The target is the divalent-cation tolerance protein CutA from Inhella.

Target sequence: MPAEVLLALTTLDSAAAAHQLAHQLVETRLAACVHIESLESVYRWDGQVRLSPEWRLLIKTTSERWAALRAFIDTHHPYEVPALVAWPCSQTPPQFAEWVRQETHPAPGGL

Starting minibinder sequence: GPRRKGEGESAEAQVQRLIRKSREPVDAMDEMYDGDVRMIHALIVQKFEEAMAKFPELRAVLERELAELTRKTEARLAQ

The two are predicted to dock like this:
Amino acid sequence: MPAEVLLALTTLDSAAAAHQLAHQLVETRLAACVHIESLESVYRWDGQVRLSPEWRLLIKTTSERWAALRAFIDTHHPYEVPALVAWPCSQTPPQFAEWVRQETHPAPGGL
Amino acid sequence: GPRRKGEGESAEAQVQRLIRKSREPVDAMDEMYDGDVRMIHALIVQKFEEAMAKFPELRAVLERELAELTRKTEARLAQ
Repeated sequence: MPAEVLLALTTLDSAAAAHQLAHQLVETRLAACVHIESLESVYRWDGQVRLSPEWRLLIKTTSERWAALRAFIDTHHPYEVPALVAWPCSQTPPQFAEWVRQETHPAPGGL
Repeated sequence: GPRRKGEGESAEAQVQRLIRKSREPVDAMDEMYDGDVRMIHALIVQKFEEAMAKFPELRAVLERELAELTRKTEARLAQ
């Protein structure tokens, strides 16, 4: 059975960090593509409600790559507790799903 | 969103966070391709080496933990 397309979200506090992480995810084939969006976040931290600019990555990958993706984020993400959530796509046109699978398949044996 | 790793924290707190954050990926290596296992381990080694340079007073703790993580990684790659 082909791996399911998985969407994941994470946020960073600078455009430079978001840009760097997005490139690394595609270069390592942990993601087929990554959308980068600027936004504002409201959250409680250190006892205070805060308003901060952030950059959100929408990561297109597969369920097969999840363990490696999570491990990469855990070691590379600059936040203490990075926001990382993911869900499967229940409906994905076959050609797009195959492209995502193809672009996230790691290179065989050459490492 | 959450704060950057290590911002506003003691050296010991930063090192303990690195250790905790490195154990989870190593525990998940059975679900990765060998190339990913090697990549993740190399990143962990790099982060530990940076921490040892930044906090030389905590080198012994960092070396002990890195050795254990490396042993586990090598065991996984030998399967």

All structures and outcomes described here are computed predictions, not laboratory measurements.

Is the M32L variant a weaker or stronger partner for the target?

Result: Weaker, the prediction says. The binder's loop residue Met32 rests against the target's Ala67 and Ala68. With leucine, the complex cannot be placed reliably, so its contacts are unknown. A branched side chain may fit this shallow surface less well than flexible methionine.

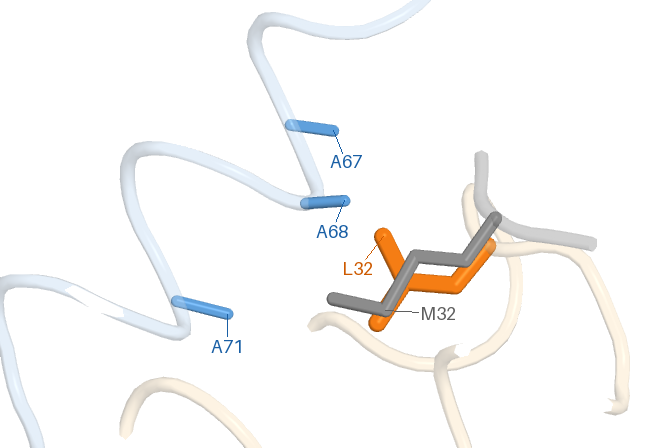
The M32L swap near Ala67, Ala68 and Ala71, with the old side chain gray, the new one orange and target residues blue. Throughout, dashed lines are the polar contacts of just the one model drawn; a bond that most other predictions lack is treated as absent in the text.

Is predicted binding gained or reduced with P25V?

Result: Neither; it is about the same. In the binder's first helix, valine touches the target's Ala71 just as Pro25 does, although the neighbouring Glu24 loses its salt bridge to target Arg70. Either compact, nonpolar residue seems acceptable here. The starting design remains the running best.

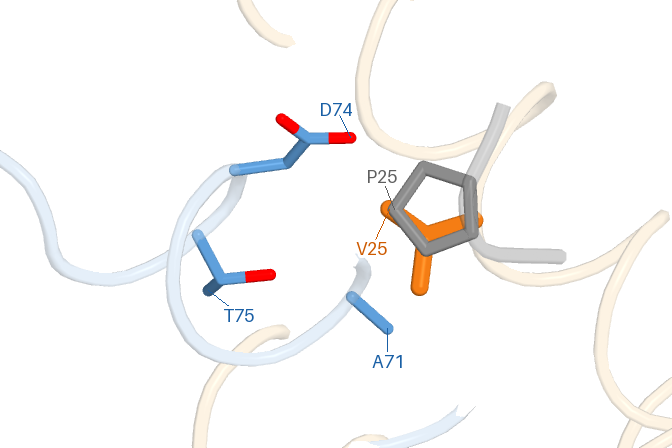
The P25V swap with target Ala71, Asp74 and Thr75.

How does I40L affect the computed thermodynamic favourability of binding?

Result: It goes down. Ile40, in the binder's second helix, sits against the target's Ala71 and Phe72. The leucine design gives no trustworthy arrangement to inspect. Since the two residues are equally large and similarly hydrophobic, the position of the branch probably matters.

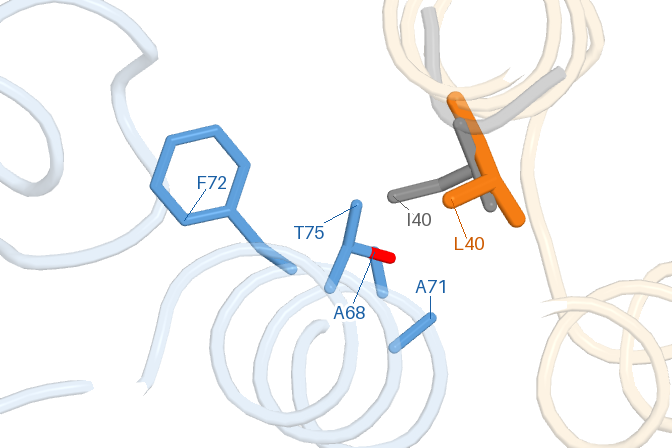
The I40L swap with target Ala68, Ala71, Phe72 and Thr75.

Does R3K/R17E/G35L make a weaker or stronger partner?

Result: Weaker, by prediction. In the binder's N-terminal loop, Lys3 keeps arginine's contact with target Trp45 and adds a salt bridge to target Glu80. Leu35, in the second helix, newly reaches target Pro106 and Gly110. In the first helix, however, Glu17 replaces a salt bridge to Glu80 with a meeting of negative charges. That repulsion is a plausible cost, but the swaps cannot be judged separately.

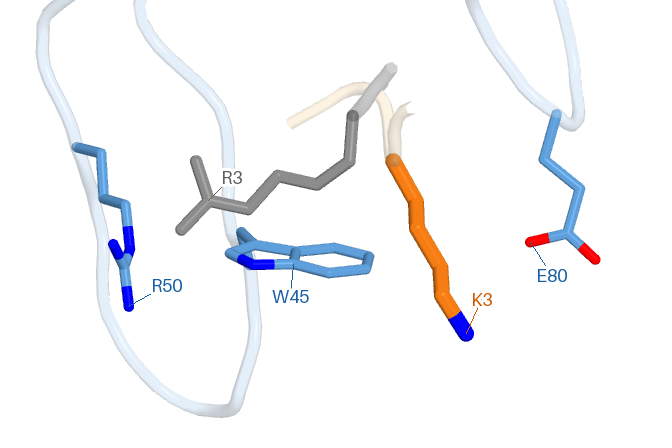
The R3K swap with target Trp45, Arg50 and Glu80.

Is binding expected to be gained or reduced with L43K?

Result: Gained. Leu43, in the binder's second helix, contacts the target's Phe72 and His76, while lysine keeps only His76. Lysine may suit a partly exposed site, laying its carbon chain along the histidine with its charge in water, though the contacts do not clearly explain the gain. This design becomes the running best.

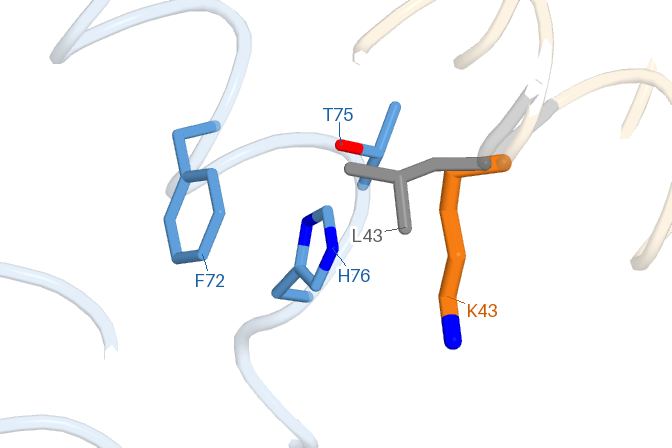
The L43K swap with target Phe72, Thr75 and His76.

What does Y33W do to the modelled favourability of binding?

Result: It is essentially unaffected, and the swap is not kept. The binder's loop residue Tyr33 hydrogen-bonds to target Glu64 and lies against Glu64, Arg65 and Pro106. Tryptophan gives up the hydrogen bond but covers the same residues plus His105, suggesting that either broad aromatic ring can serve.

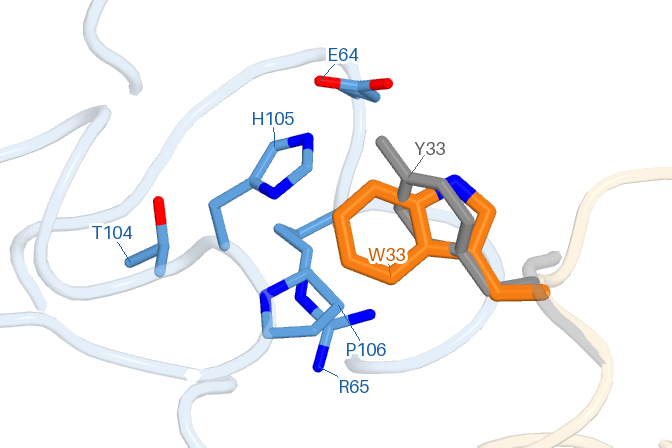
The Y33W swap with target Glu64, Arg65, His105 and Pro106.

Is the K5A variant predicted to be a weaker or stronger partner?

Result: Stronger, it appears. In the running best, the binder's Lys5 has no lasting hold on the target. Ala5 makes a backbone hydrogen bond to target Glu80, and the binder's Arg4 regains a salt bridge to target Asp13. Removing a long, idle side chain may help the N-terminal loop settle. K5A joins L43K in the running best.

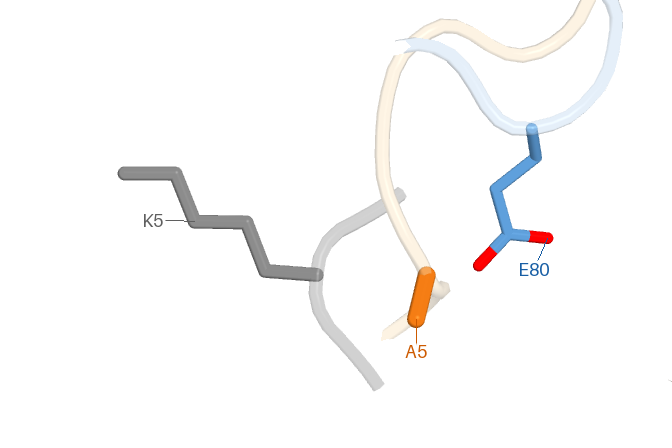
The K5A swap with target Glu80.

Does R17K gain or reduce computed binding?

Result: Neither, so Arg17 stays. From the binder's first helix, both arginine and lysine lie against the target's Glu80 and form a salt bridge with it. The two positive side chains appear interchangeable beside this acidic residue.

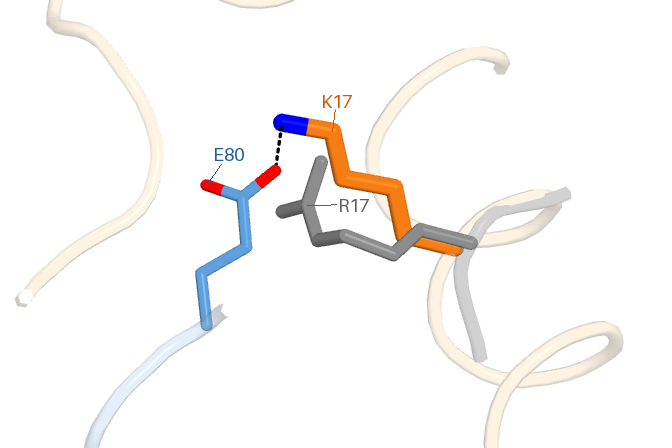
The R17K swap with target Glu80.

How is the predicted favourability of binding affected by Y33L?

Result: It goes down sharply. The binder's Leu33 retains only target Pro106, giving up tyrosine's hydrogen bond to Glu64 and its contact with Glu64 and Arg65. Binder Glu24 also loses its salt bridge to target Arg70. Because tryptophan manages without the hydrogen bond, the missing aromatic surface is the likelier cause.

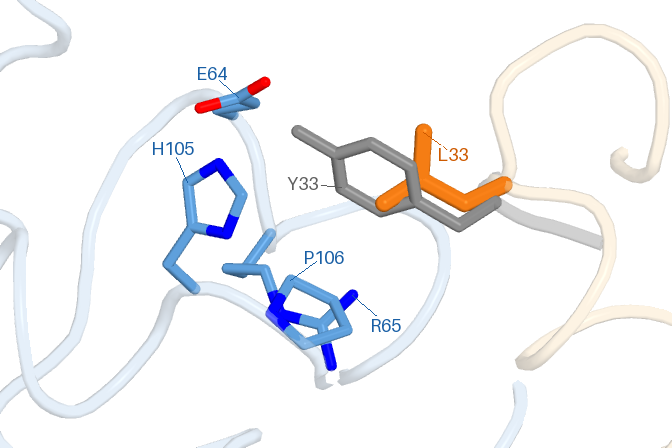
The Y33L swap with target Glu64, Arg65, His105 and Pro106.

Is G1N/K21R/S22H a weaker or stronger partner for the target?

Result: Stronger, as modelled. At the binder's tip, Asn1 hydrogen-bonds to target Asp13, where glycine had no stable contact. In the first helix, Lys21 already bonds to the backbone of target Tyr79 and Glu80. Arg21 extends this network to Asp74 and His77 and leans on Asp74 and Pro82, as its branched tip can donate hydrogen bonds in several directions. His22 reaches target Thr75, which serine did not. No single swap can claim the gain, and all three enter the running best.

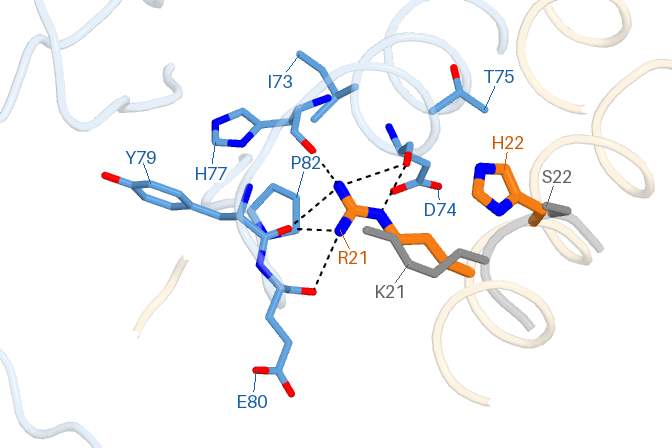
The K21R/S22H swaps with target Asp74, Thr75, His77, Tyr79, Glu80 and Pro82.

Is predicted binding gained or reduced with A28P?

Result: Greatly reduced. Ala28, in the binder's first helix, only grazes target Ala67, and proline makes no lasting contact. Yet binder Arg21 loses its hydrogen bond to target His77 and its packing against Asp74 and Pro82. Proline cannot donate a backbone hydrogen bond, so it may distort the helix that positions this arginine.

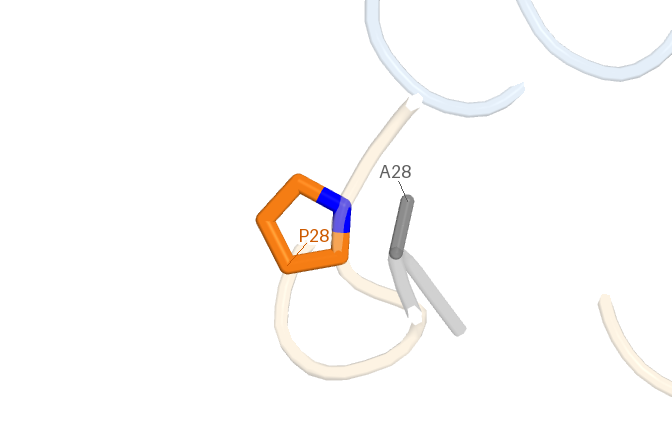
The A28P swap, with no target residue near enough to be drawn.

How does the expected favourability of binding respond to P25Q?

Result: It falls steeply. In the running best, the binder's Pro25 nestles against target Ala71, Asp74 and Thr75, whereas glutamine keeps only Ala71. Hydrogen bonds from the binder's N-terminal loop to target Asp13, Trp45 and Pro78 also disappear. A longer, polar side chain probably fits this close approach poorly.

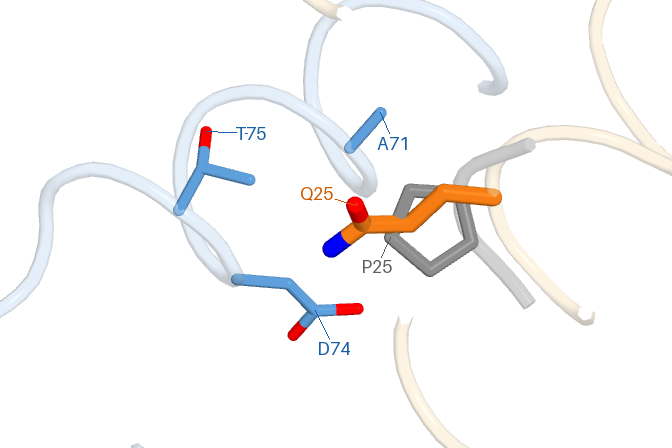
The P25Q swap with target Ala71, Asp74 and Thr75.

Does P25V/M32L/I40L give a weaker or stronger partner?

Result: Much weaker, the prediction indicates. The binder's Val25 touches only target Thr75, Leu32 keeps Ala67 and Ala68, and Leu40 trades Phe72 for Thr75. Binder Arg21 also loses part of its backbone network. The outcome agrees with the earlier setbacks for M32L and I40L alone, though each swap's share is unknown.

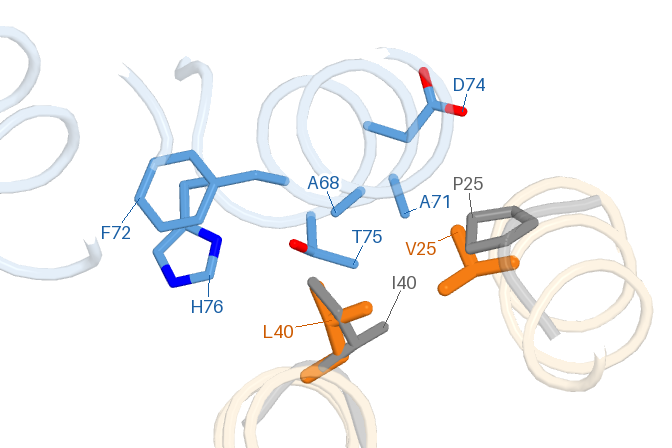
The I40L/P25V swaps with target Ala71, Phe72, Asp74 and Thr75.

Is modelled binding gained or reduced with E31M?

Result: Neither, and Glu31 is retained. Glutamate and methionine both touch the target's Ala67 from this binder loop. The charge has no evident partner, and a hydrophobic replacement finds nothing more to cover.

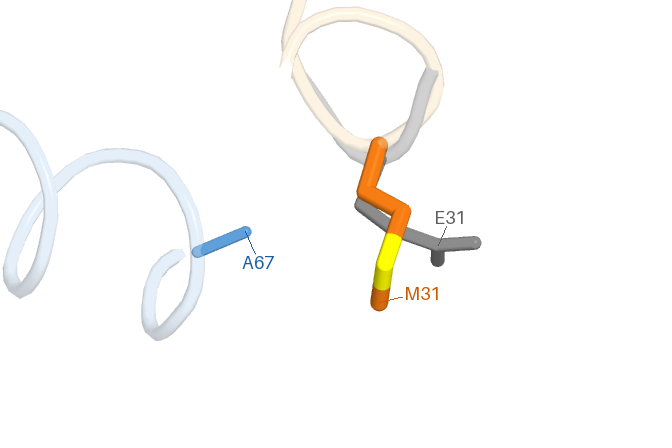
The E31M swap with target Ala67.

What happens to the computed favourability of binding with R21N?

Result: It goes down. The binder's Arg21 bonds to the backbone of target Asp74, His77, Tyr79 and Glu80, while asparagine merely brushes Glu80. Binder Asn1 also lets go of target Asp13. Asparagine can donate hydrogen bonds too, but is probably too short to reach these acceptors.

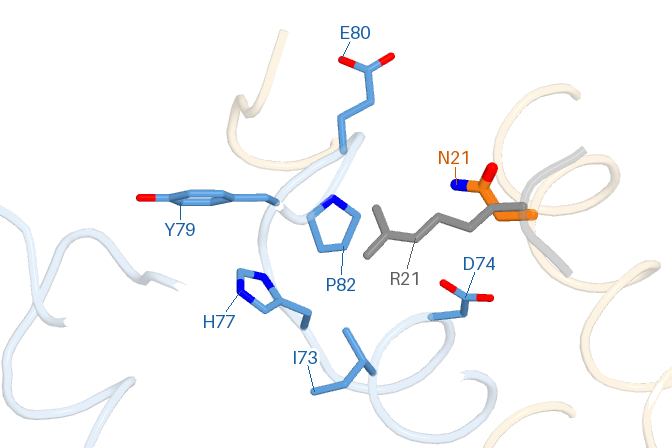
The R21N swap with target Asp74, His77, Tyr79, Glu80 and Pro82.

Is the K43Q variant a weaker or stronger partner?

Result: Weaker, by prediction. Like Lys43 in the running best, the binder's glutamine rests on target Thr75 and His76. It even adds a hydrogen bond to the Thr75 backbone, although binder Ile44 loses contact with that residue. Lysine outperforms both leucine and glutamine, so its length or charge may matter, but the contacts leave this unsettled.

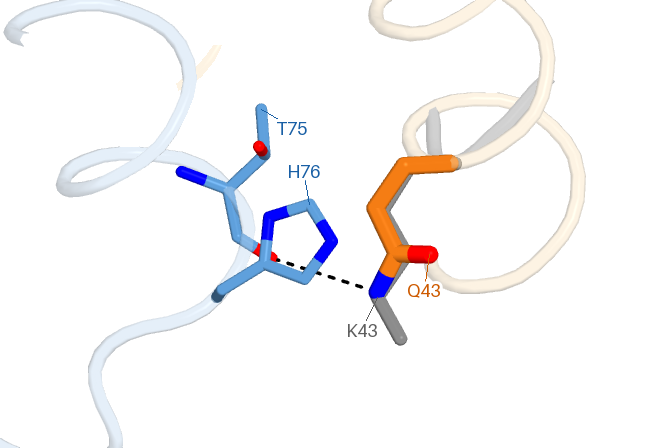
The K43Q swap with target Thr75 and His76.

Is binding predicted to be gained or reduced with R3Y/P25Y/K43S?

Result: Reduced, by a wide margin. The binder's Tyr3 keeps target Tyr79 and a backbone bond to Glu80, but loses arginine's salt bridge to Glu54 and its packing against Tyr43 and Trp45. Bulky Tyr25 only skims target Ala71. Ser43 hydrogen-bonds to target His76 but lacks lysine's packing. Any of these losses could contribute.

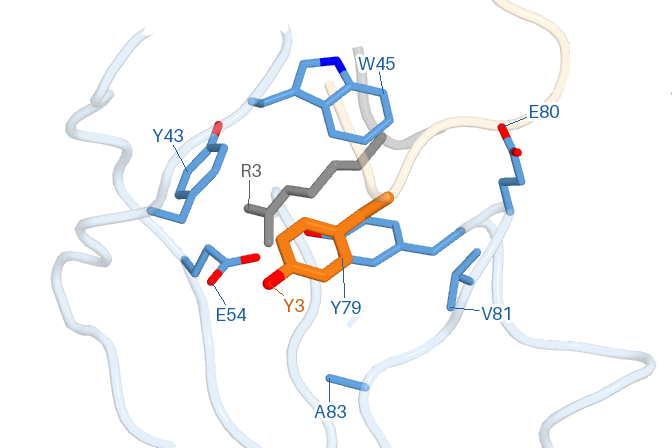
The R3Y swap with target Tyr43, Trp45, Glu54, Tyr79 and Glu80.

How does R3Q/R21G/D36N affect the predicted favourability of binding?

Result: It drops greatly, and the binder's placement is too uncertain to read new contacts. The swaps remove the binder's Arg3, which pairs with target Glu54, Arg21, which grips the target backbone, and the second helix's Asp36, which pairs with target Arg65. Losing these charged anchors together plausibly explains the fall, without showing which matters most.

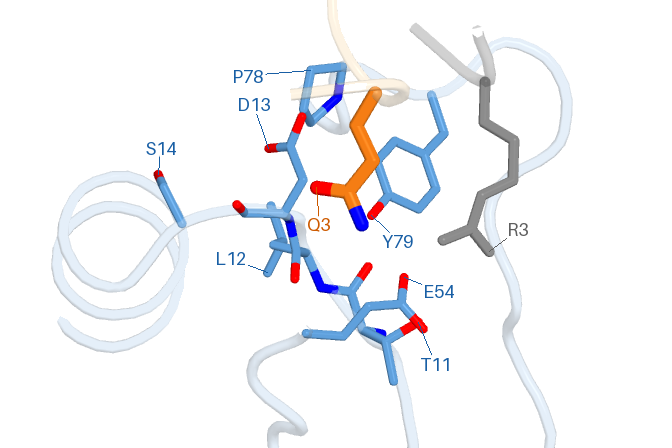
The R3Q swap, overlaid on the earlier design's pose, with target Asp13, Glu54, Pro78 and Tyr79.

Is M39Q expected to make a weaker or stronger partner?

Result: Weaker. Met39, in the binder's second helix, spans the target's Thr28 and Phe72, while glutamine keeps only Phe72. The side chains are similar in length, so a polar amide probably suits this largely nonpolar patch less well than methionine's sulfur and methyl group.

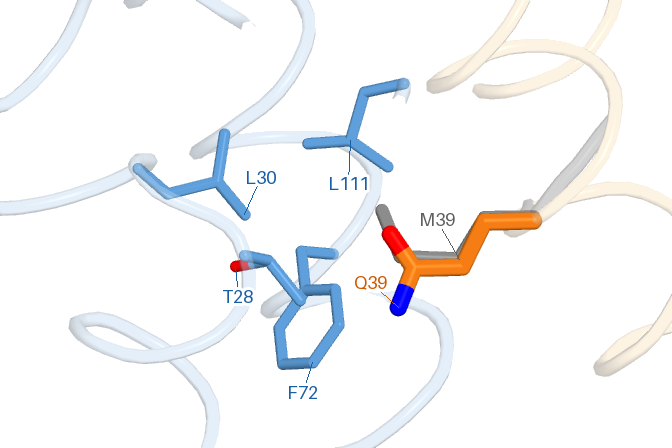
The M39Q swap with target Thr28, Leu30, Phe72 and Leu111.

The best design overall carries G1N/K5A/K21R/S22H/L43K. It is predicted to bind far better than the starting design, and its interface is modelled with confidence.

Final sequence: NPRRAGEGESAEAQVQRLIRRHREPVDAMDEMYDGDVRMIHAKIVQKFEEAMAKFPELRAVLERELAELTRKTEARLAQ

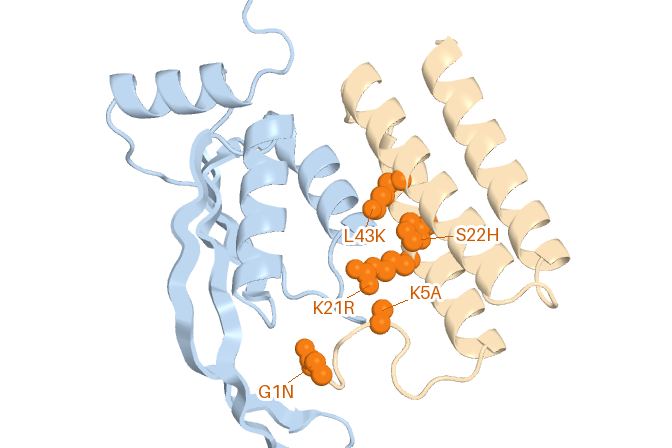
The whole final complex, with the target pale blue, the binder pale orange and side chains that differ from the start as orange spheres.

Along the target helix spanning Ala67 to His76, the predictions favour a closely fitted, mostly nonpolar binder face: compact Pro25, Met32, Met39 and Ile40, with Lys43 at the edge by target His76. Binder position 33 needs an aromatic ring, tyrosine or tryptophan, across target Glu64, Arg65 and Pro106.

Around the target's His77 to Pro82 loop, they favour a long hydrogen-bond donor at binder position 21, with arginine in the best design, and either arginine or lysine at 17, facing target Glu80. Small Ala5 suits the binder's N-terminal loop. Binder Asn1, Arg3, His22 and Asp36 also make contacts worth preserving, though none is tested alone.

The predictions argue against leucine at binder positions 32, 33 or 40, glutamine at 25, 39 or 43, a short side chain at 21, and proline at 28. More tentatively, they discourage a negative charge at 17.